# Substitutions in a minibinder against a DUF3783 protein

The target is a DUF3783 domain-containing protein from Eubacteriales.

Target sequence: METVLLYQIKGTKTAVLLKPVLLKLGIRVRIVEPEQYLQSIGFLAGNKAFAESPEAYDGAGFDEPMMVMAGFSERKLDLFLTEMRRKKVPPIALKAIVTTQNQAWNSLQLYRELKEEHEKMKSYRK

Starting binder sequence: MSEEILRRFREAYRETRRRRNLLGFISAFDETEEELEEAGDPEALREAKSLFRSVLREFEERERQ

Predicted complex (target, then binder):
Amino acid sequence: METVLLYQIKGTKTAVLLKPVLLKLGIRVRIVEPEQYLQSIGFLAGNKAFAESPEAYDGAGFDEPMMVMAGFSERKLDLFLTEMRRKKVPPIALKAIVTTQNQAWNSLQLYRELKEEHEKMKSYRK
Amino acid sequence: MSEEILRRFREAYRETRRRRNLLGFISAFDETEEELEEAGDPEALREAKSLFRSVLREFEERERQ
Repeated sequence: METVLLYQIKGTKTAVLLKPVLLKLGIRVRIVEPEQYLQSIGFLAGNKAFAESPEAYDGAGFDEPMMVMAGFSERKLDLFLTEMRRKKVPPIALKAIVTTQNQAWNSLQLYRELKEEHEKMKSYRK
Repeated sequence: MSEEILRRFREAYRETRRRRNLLGFISAFDETEEELEEAGDPEALREAKSLFRSVLREFEERERQ
């Protein structure tokens, strides 16, 4: 089942506009609060192979939104991205899919790595 | 304008495959699609979608092996 992990979108125009898209496409959503940032991505996405961690993060939330997508086929992913644009959902710059490699990471590590890779992708534009 | 947008995405495509690292590529694709839609170039958009699907299929196949 497709699942989207959403970071730092509560109370935003993005949250309001994204909800109907998620409902239309039957995509499950999880809002990840900072207290959960030390959980593995696999656990947050509903993979029972990953145990819940007892430790809570007590630091600040991320300084921009992030969207992490689990269990999408290539077709469903393209459909989701396309529908977000058709419905004028404001862009979320940091997007990733869950992979075998990153599902053991926690959100702090994923956020750091994704920001680094996003900047590298921008540098290819020279 | 469309040529420059597509050229940049082709570079991201090649580097994603070479480095075997999908992180960041979803954002690159989404941003490229938005730019090509604004430019009004459906052929460039079709190519970007084709490259995206190709990368995702390759990664799915590699994870099964």

All structures and changes in binding described here are computed predictions, not measurements.

## 1. D30Y

Binder D30, in helix 2, forms salt bridges with target R85 and K95. Which way does predicted affinity move with D30Y?

It stays about level, so D30 remains. Tyrosine rests against target L81, R85 and K95, and this packing may offset the lost charge pairs.

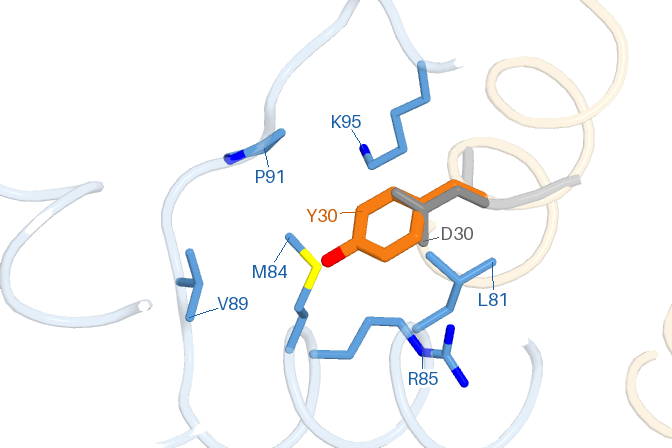
D30Y, with the old side chain gray, the new one orange, and target residues including L81, R85 and K95 blue. Only one of the repeated predictions is pictured each time, with dashes for its possible hydrogen bonds; the text counts only contacts that most of the models share.

## 2. E31Y+E37Y

In binder helix 2, E31 hydrogen-bonds to target H118 and E37 pairs with target R85. Does E31Y+E37Y affect binding?

It seems to: predicted binding weakens, and both glutamates stay. Y31 lies against target H118 and R125, and Y37 against R85. The rings probably fail to repay the lost polar contacts, though neither can be blamed alone.

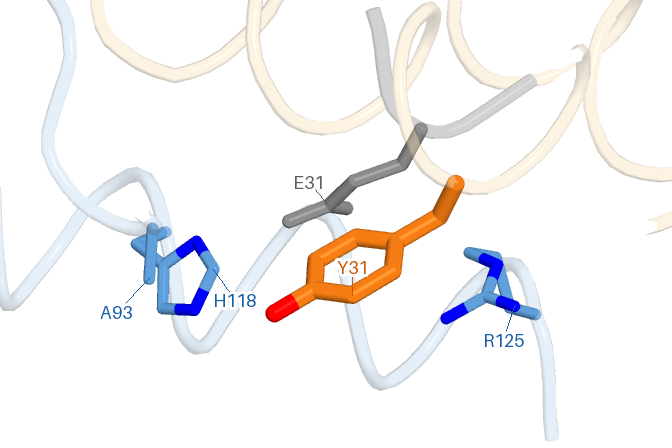
E31Y beside target A93, H118 and R125.

## 3. E60R

Binder E60, in helix 3, only grazes target F72 and E74. Does the E60R mutant gain or lose affinity?

It gains predicted affinity and becomes the best design so far. Arginine hydrogen-bonds to the backbone of target F72, contacts S73 and forms a salt bridge with E74. Replacing a like charge near E74 with an opposite one likely explains the gain.

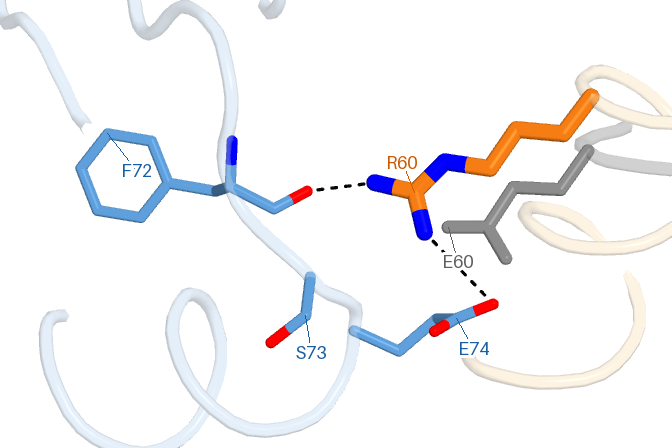
E60R beside target F72, S73 and E74.

## 4. L22K+F52L

The binder's loop residue L22 touches target I97, while F52 in helix 3 rests on target L77. Where does L22K+F52L take affinity?

Far downward in the prediction, so the mutant is dropped. K22 still reaches I97, but L52 has no lasting target contact. Either the charge beside a nonpolar residue or the missing ring could be responsible.

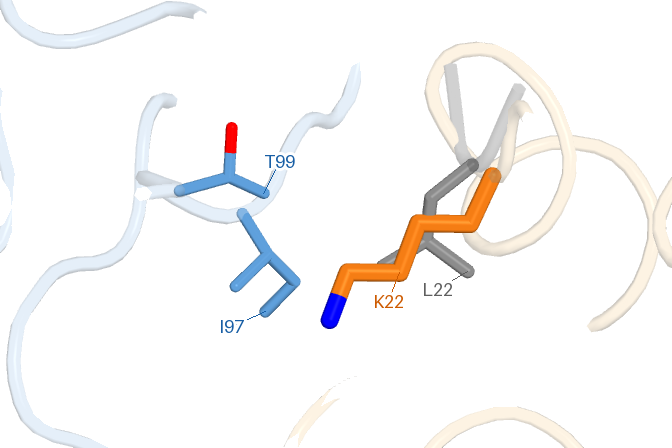
L22K beside target I97 and T99.

## 5. A12V+R53I

Binder A12, in helix 1, lightly brushes target M121 and Y124, and R53 in helix 3 leans on target E74. Does A12V+R53I change binding?

Apparently so: predicted binding improves, and both substitutions join E60R in the best design so far. V12 nestles against target M121, Y124 and R125, while I53 still touches E74. Valine may fill space that alanine leaves open, but its contribution is not isolated.

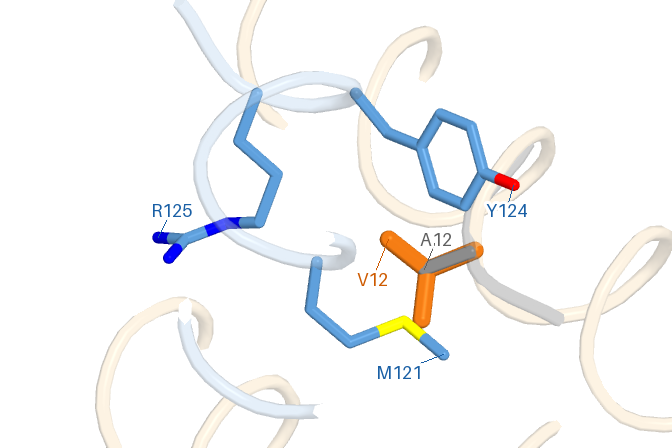
A12V beside target M121, Y124 and R125.

## 6. N21G

N21, in the binder's loop, hydrogen-bonds to target E117. Is affinity gained or lost with N21G?

Predicted affinity is lost, so N21 stays. Glycine makes no persistent target contact. The missing hydrogen bond and a floppier loop may outweigh a new bond from binder E15 to target Y124.

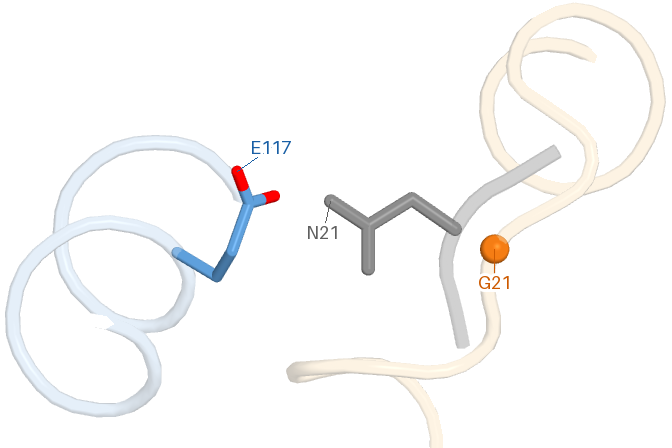
N21G beside target E117.

## 7. T32Q+F52V

Binder T32, in helix 2, scarcely reaches target R125, while F52 sits against target L77. In which direction does T32Q+F52V move affinity?

Predicted affinity falls steeply, and neither substitution is kept. Q32 only skims target Y124 and R125, and V52 loses hold of L77. Another large loss with a smaller residue at 52 suggests that the ring matters, although T32Q may contribute.

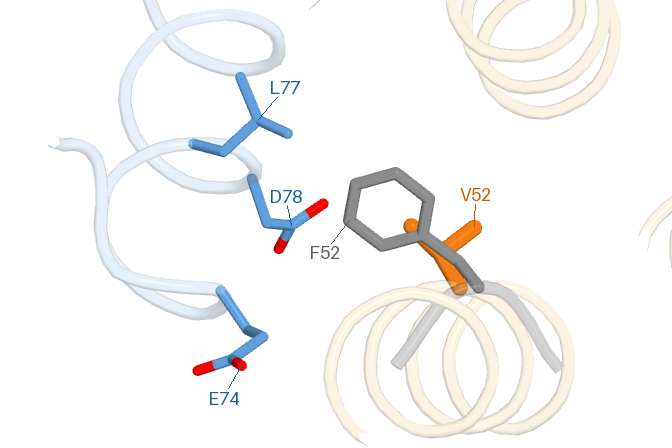
F52V beside target E74, L77 and D78.

## 8. R60E

Binder R60 hydrogen-bonds to the backbone of target F72 and pairs with E74. Does the reversal R60E affect binding?

It seems to: modelled binding weakens greatly, so R60 stays. Glutamate loses both interactions and puts a negative charge near E74. Binder R57 gains a salt bridge to E74, but apparently cannot compensate.

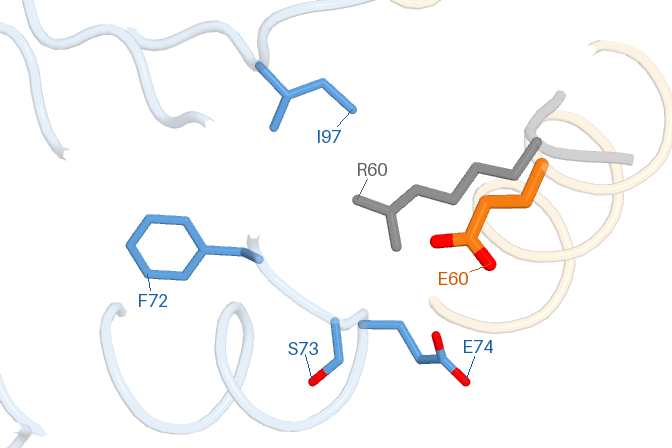
R60E beside target F72, S73 and E74.

## 9. E34T+R60K

Binder E34, in helix 2, lies against target R85, and R60 engages target F72 and E74. Does the E34T+R60K mutant gain or lose affinity?

Neither; predicted affinity is about unchanged, and the best design so far stands. T34 still touches R85, while K60 keeps the E74 salt bridge without the backbone bond. Positive charge may therefore be the main requirement at 60, unless E34T masks a cost.

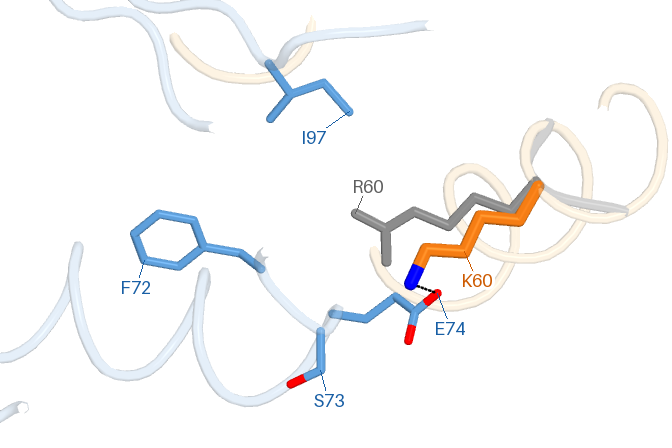
R60K beside target F72, S73 and E74.

## 10. R19K+L56V

Binder R19, in helix 1, forms a salt bridge with target E117 near the like-charged K120. Binder L56, in helix 3, touches target E74. Which way does affinity go with R19K+L56V?

Downward, as modelled, and the mutant is set aside. K19 loses the salt bridge but remains near K120, and binder N21 loses its bond to E117. V56 still touches E74. A weaker grip on E117 is a plausible cause, though the smaller valine could also matter.

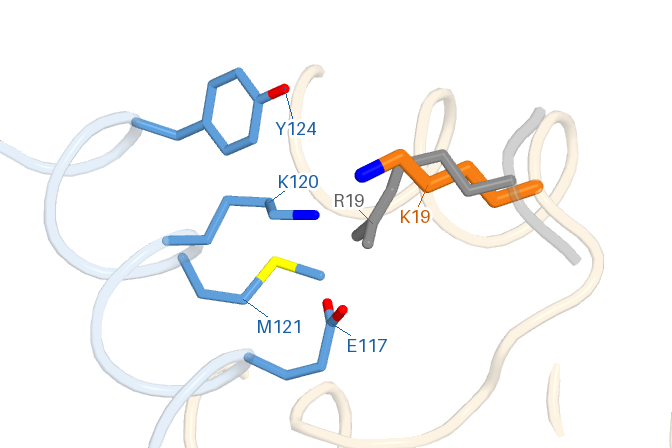
R19K beside target E117, K120, M121 and Y124.

## 11. L56I

Binder L56 rests against target E74. Does L56I make a difference to binding?

It doesn't appear to in the prediction, so L56 remains. Isoleucine keeps the contact, probably because it is similar in size and equally nonpolar. New contacts elsewhere, including a salt bridge from binder R57 to target E74, bring no clear benefit.

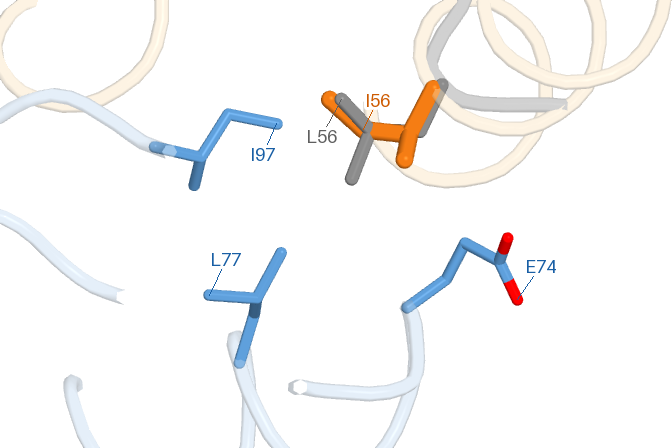
L56I beside target E74, L77 and I97.

## 12. E15I+F52Y

Binder E15, in helix 1, lies along target Y124, and F52 meets target L77. Does E15I+F52Y add affinity or cost it?

It costs a great deal of predicted affinity and is discarded. I15 still touches Y124, but Y52 hardly reaches target L77 and L81. The added hydroxyl may suit this nonpolar patch poorly, though E15I could share the blame.

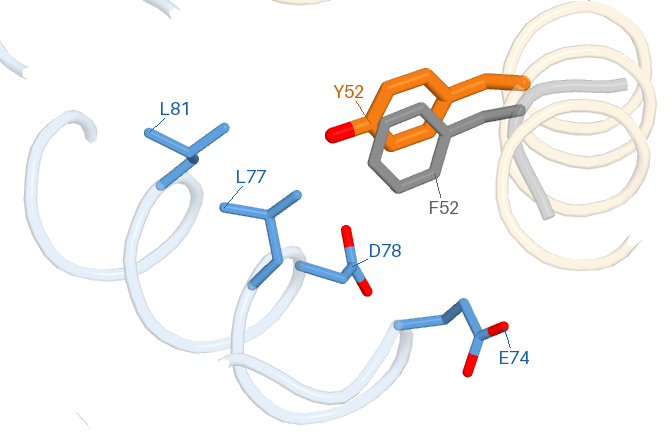
F52Y beside target E74, L77, D78 and L81.

## 13. S27E

Binder S27, in helix 2, hydrogen-bonds to the target backbone at A93 and K95. Where does affinity move with S27E?

Predicted affinity moves down, and S27 stays. E27 contacts A93 and hydrogen-bonds to target H118, but the backbone bonds disappear, as does binder E31's bond to H118. A short hydroxyl side chain seems better suited to approaching this backbone.

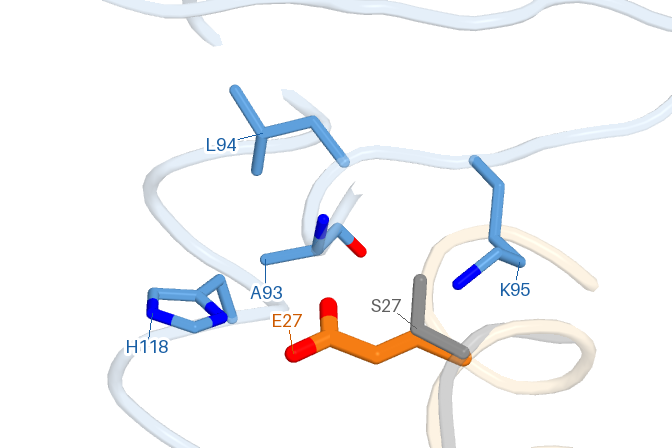
S27E beside target A93, L94, K95 and H118.

## 14. I26V

Binder I26, in helix 2, fits against the target strand at K95, A96 and I97. Does I26V alter binding?

Not noticeably in the model, so I26 is retained. Valine touches target L81 and K95, giving up A96 and I97. The site seems to tolerate a slightly smaller branched side chain.

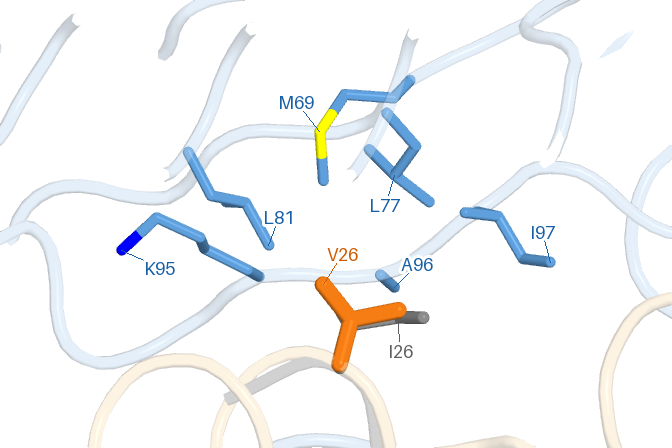
I26V beside target L81, K95, A96 and I97.

## 15. F29Y+R60E

Binder F29, in helix 2, covers target D78 and L81, while R60 holds target F72 and E74. Does the F29Y+R60E mutant gain or lose affinity?

It loses predicted affinity and is not carried forward. Y29 keeps L81 and hydrogen-bonds to D78, but E60 again faces the negative E74. The charge reversal likely drives the loss. Since R60E alone fares worse, F29Y may soften it.

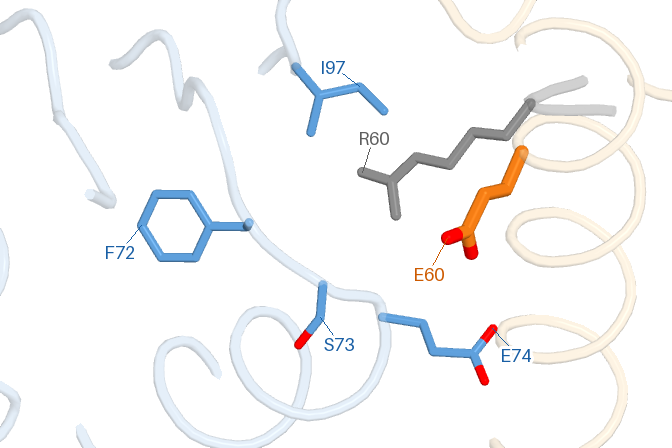
R60E beside target F72, S73, E74 and I97.

## 16. E15D

Binder E15 leans on target Y124. In which direction does E15D shift affinity?

Predicted affinity stays roughly put, and E15 remains. Aspartate keeps the contact and adds a hydrogen bond to Y124, while binder V12 loses touch with target R125. These small changes may cancel.

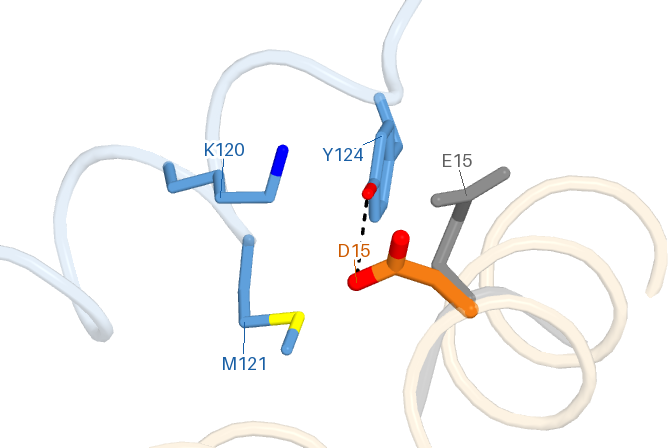
E15D beside target K120, M121 and Y124.

## 17. I26W

Binder I26 sits against target K95, A96 and I97. Does I26W affect binding?

It seems to: predicted binding weakens sharply, and I26 stays. The mutant cannot be placed reliably, so no contacts explain the result. Given that valine is tolerated, tryptophan is probably too bulky.

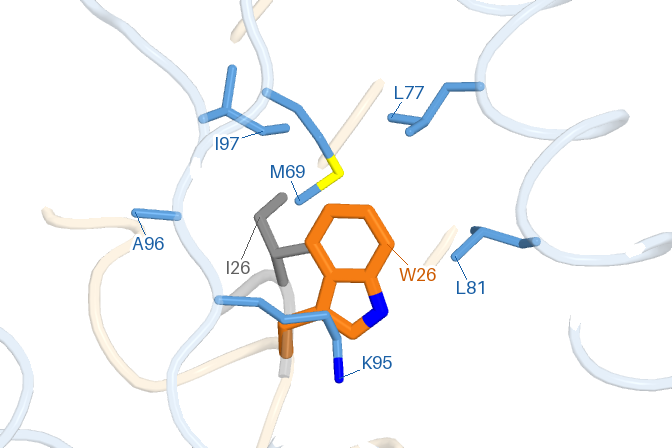
I26W beside target L81, K95, A96 and I97.

## 18. E15L+E33D

Binder E15 touches target Y124. Binder E33, in helix 2, pairs with target R85 close to the like-charged D78. Is affinity gained or lost with E15L+E33D?

Predicted affinity is lost, and both glutamates stay. L15 touches target M121 and Y124, and D33 keeps the contacts of E33, so neither site explains the loss. Indirect shifts may matter: binder V12 parts from target Y124, and binder F29 from target D78.

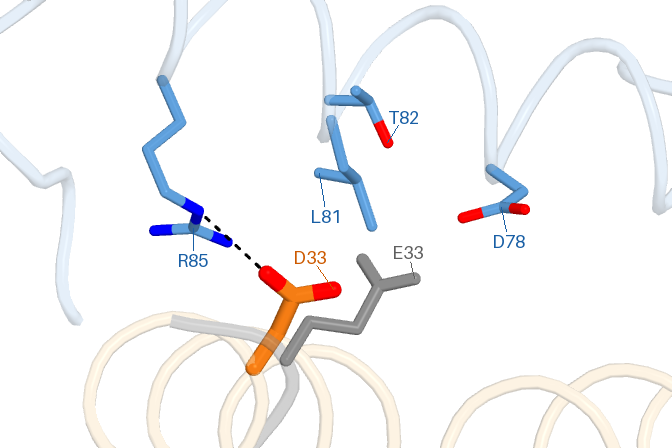
E33D beside target D78, L81, T82 and R85.

## 19. R8L

Binder R8, in helix 1, lies against target R125 and hydrogen-bonds to its backbone. Which way does R8L move affinity?

Hardly anywhere in the prediction, so R8 is kept. Leucine retains the packing without the hydrogen bond. Removing a positive charge near R125 may balance that loss.

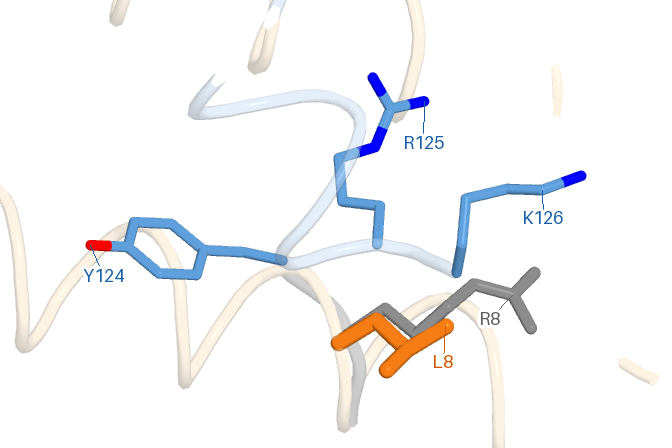
R8L beside target Y124, R125 and K126.

## What this target wants from a binder

The best design overall carries A12V+R53I+E60R. It is predicted to bind far better than the starting design, and its interface is modelled with confidence.

Final binder sequence: MSEEILRRFREVYRETRRRRNLLGFISAFDETEEELEEAGDPEALREAKSLFISVLREFRERERQ

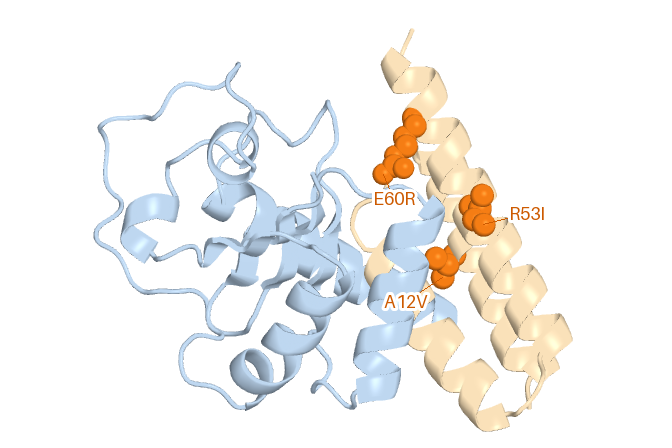
The final complex, with the target pale blue, the binder pale orange and the side chains changed by A12V+R53I+E60R as orange spheres.

The predictions most clearly favor a positive side chain at binder position 60, facing target E74. They also favor a modest branched residue at 26 against the target strand, serine at 27 for the target backbone, and asparagine at 21 for target E117.

Paired substitutions give less certain support to phenylalanine at binder position 52 against target L77, arginine at 19 near target E117, and valine at 12 against target M121 and Y124, together with isoleucine at 53. In the model, binder L22 and L23 add nonpolar packing, and the acidic residues of helix 2 meet target R85, K95 and R125.

The predictions argue against a negative charge at binder position 60, a bulky ring at 26, glutamate at 27, glycine at 21 and, probably, replacing F52, even with tyrosine.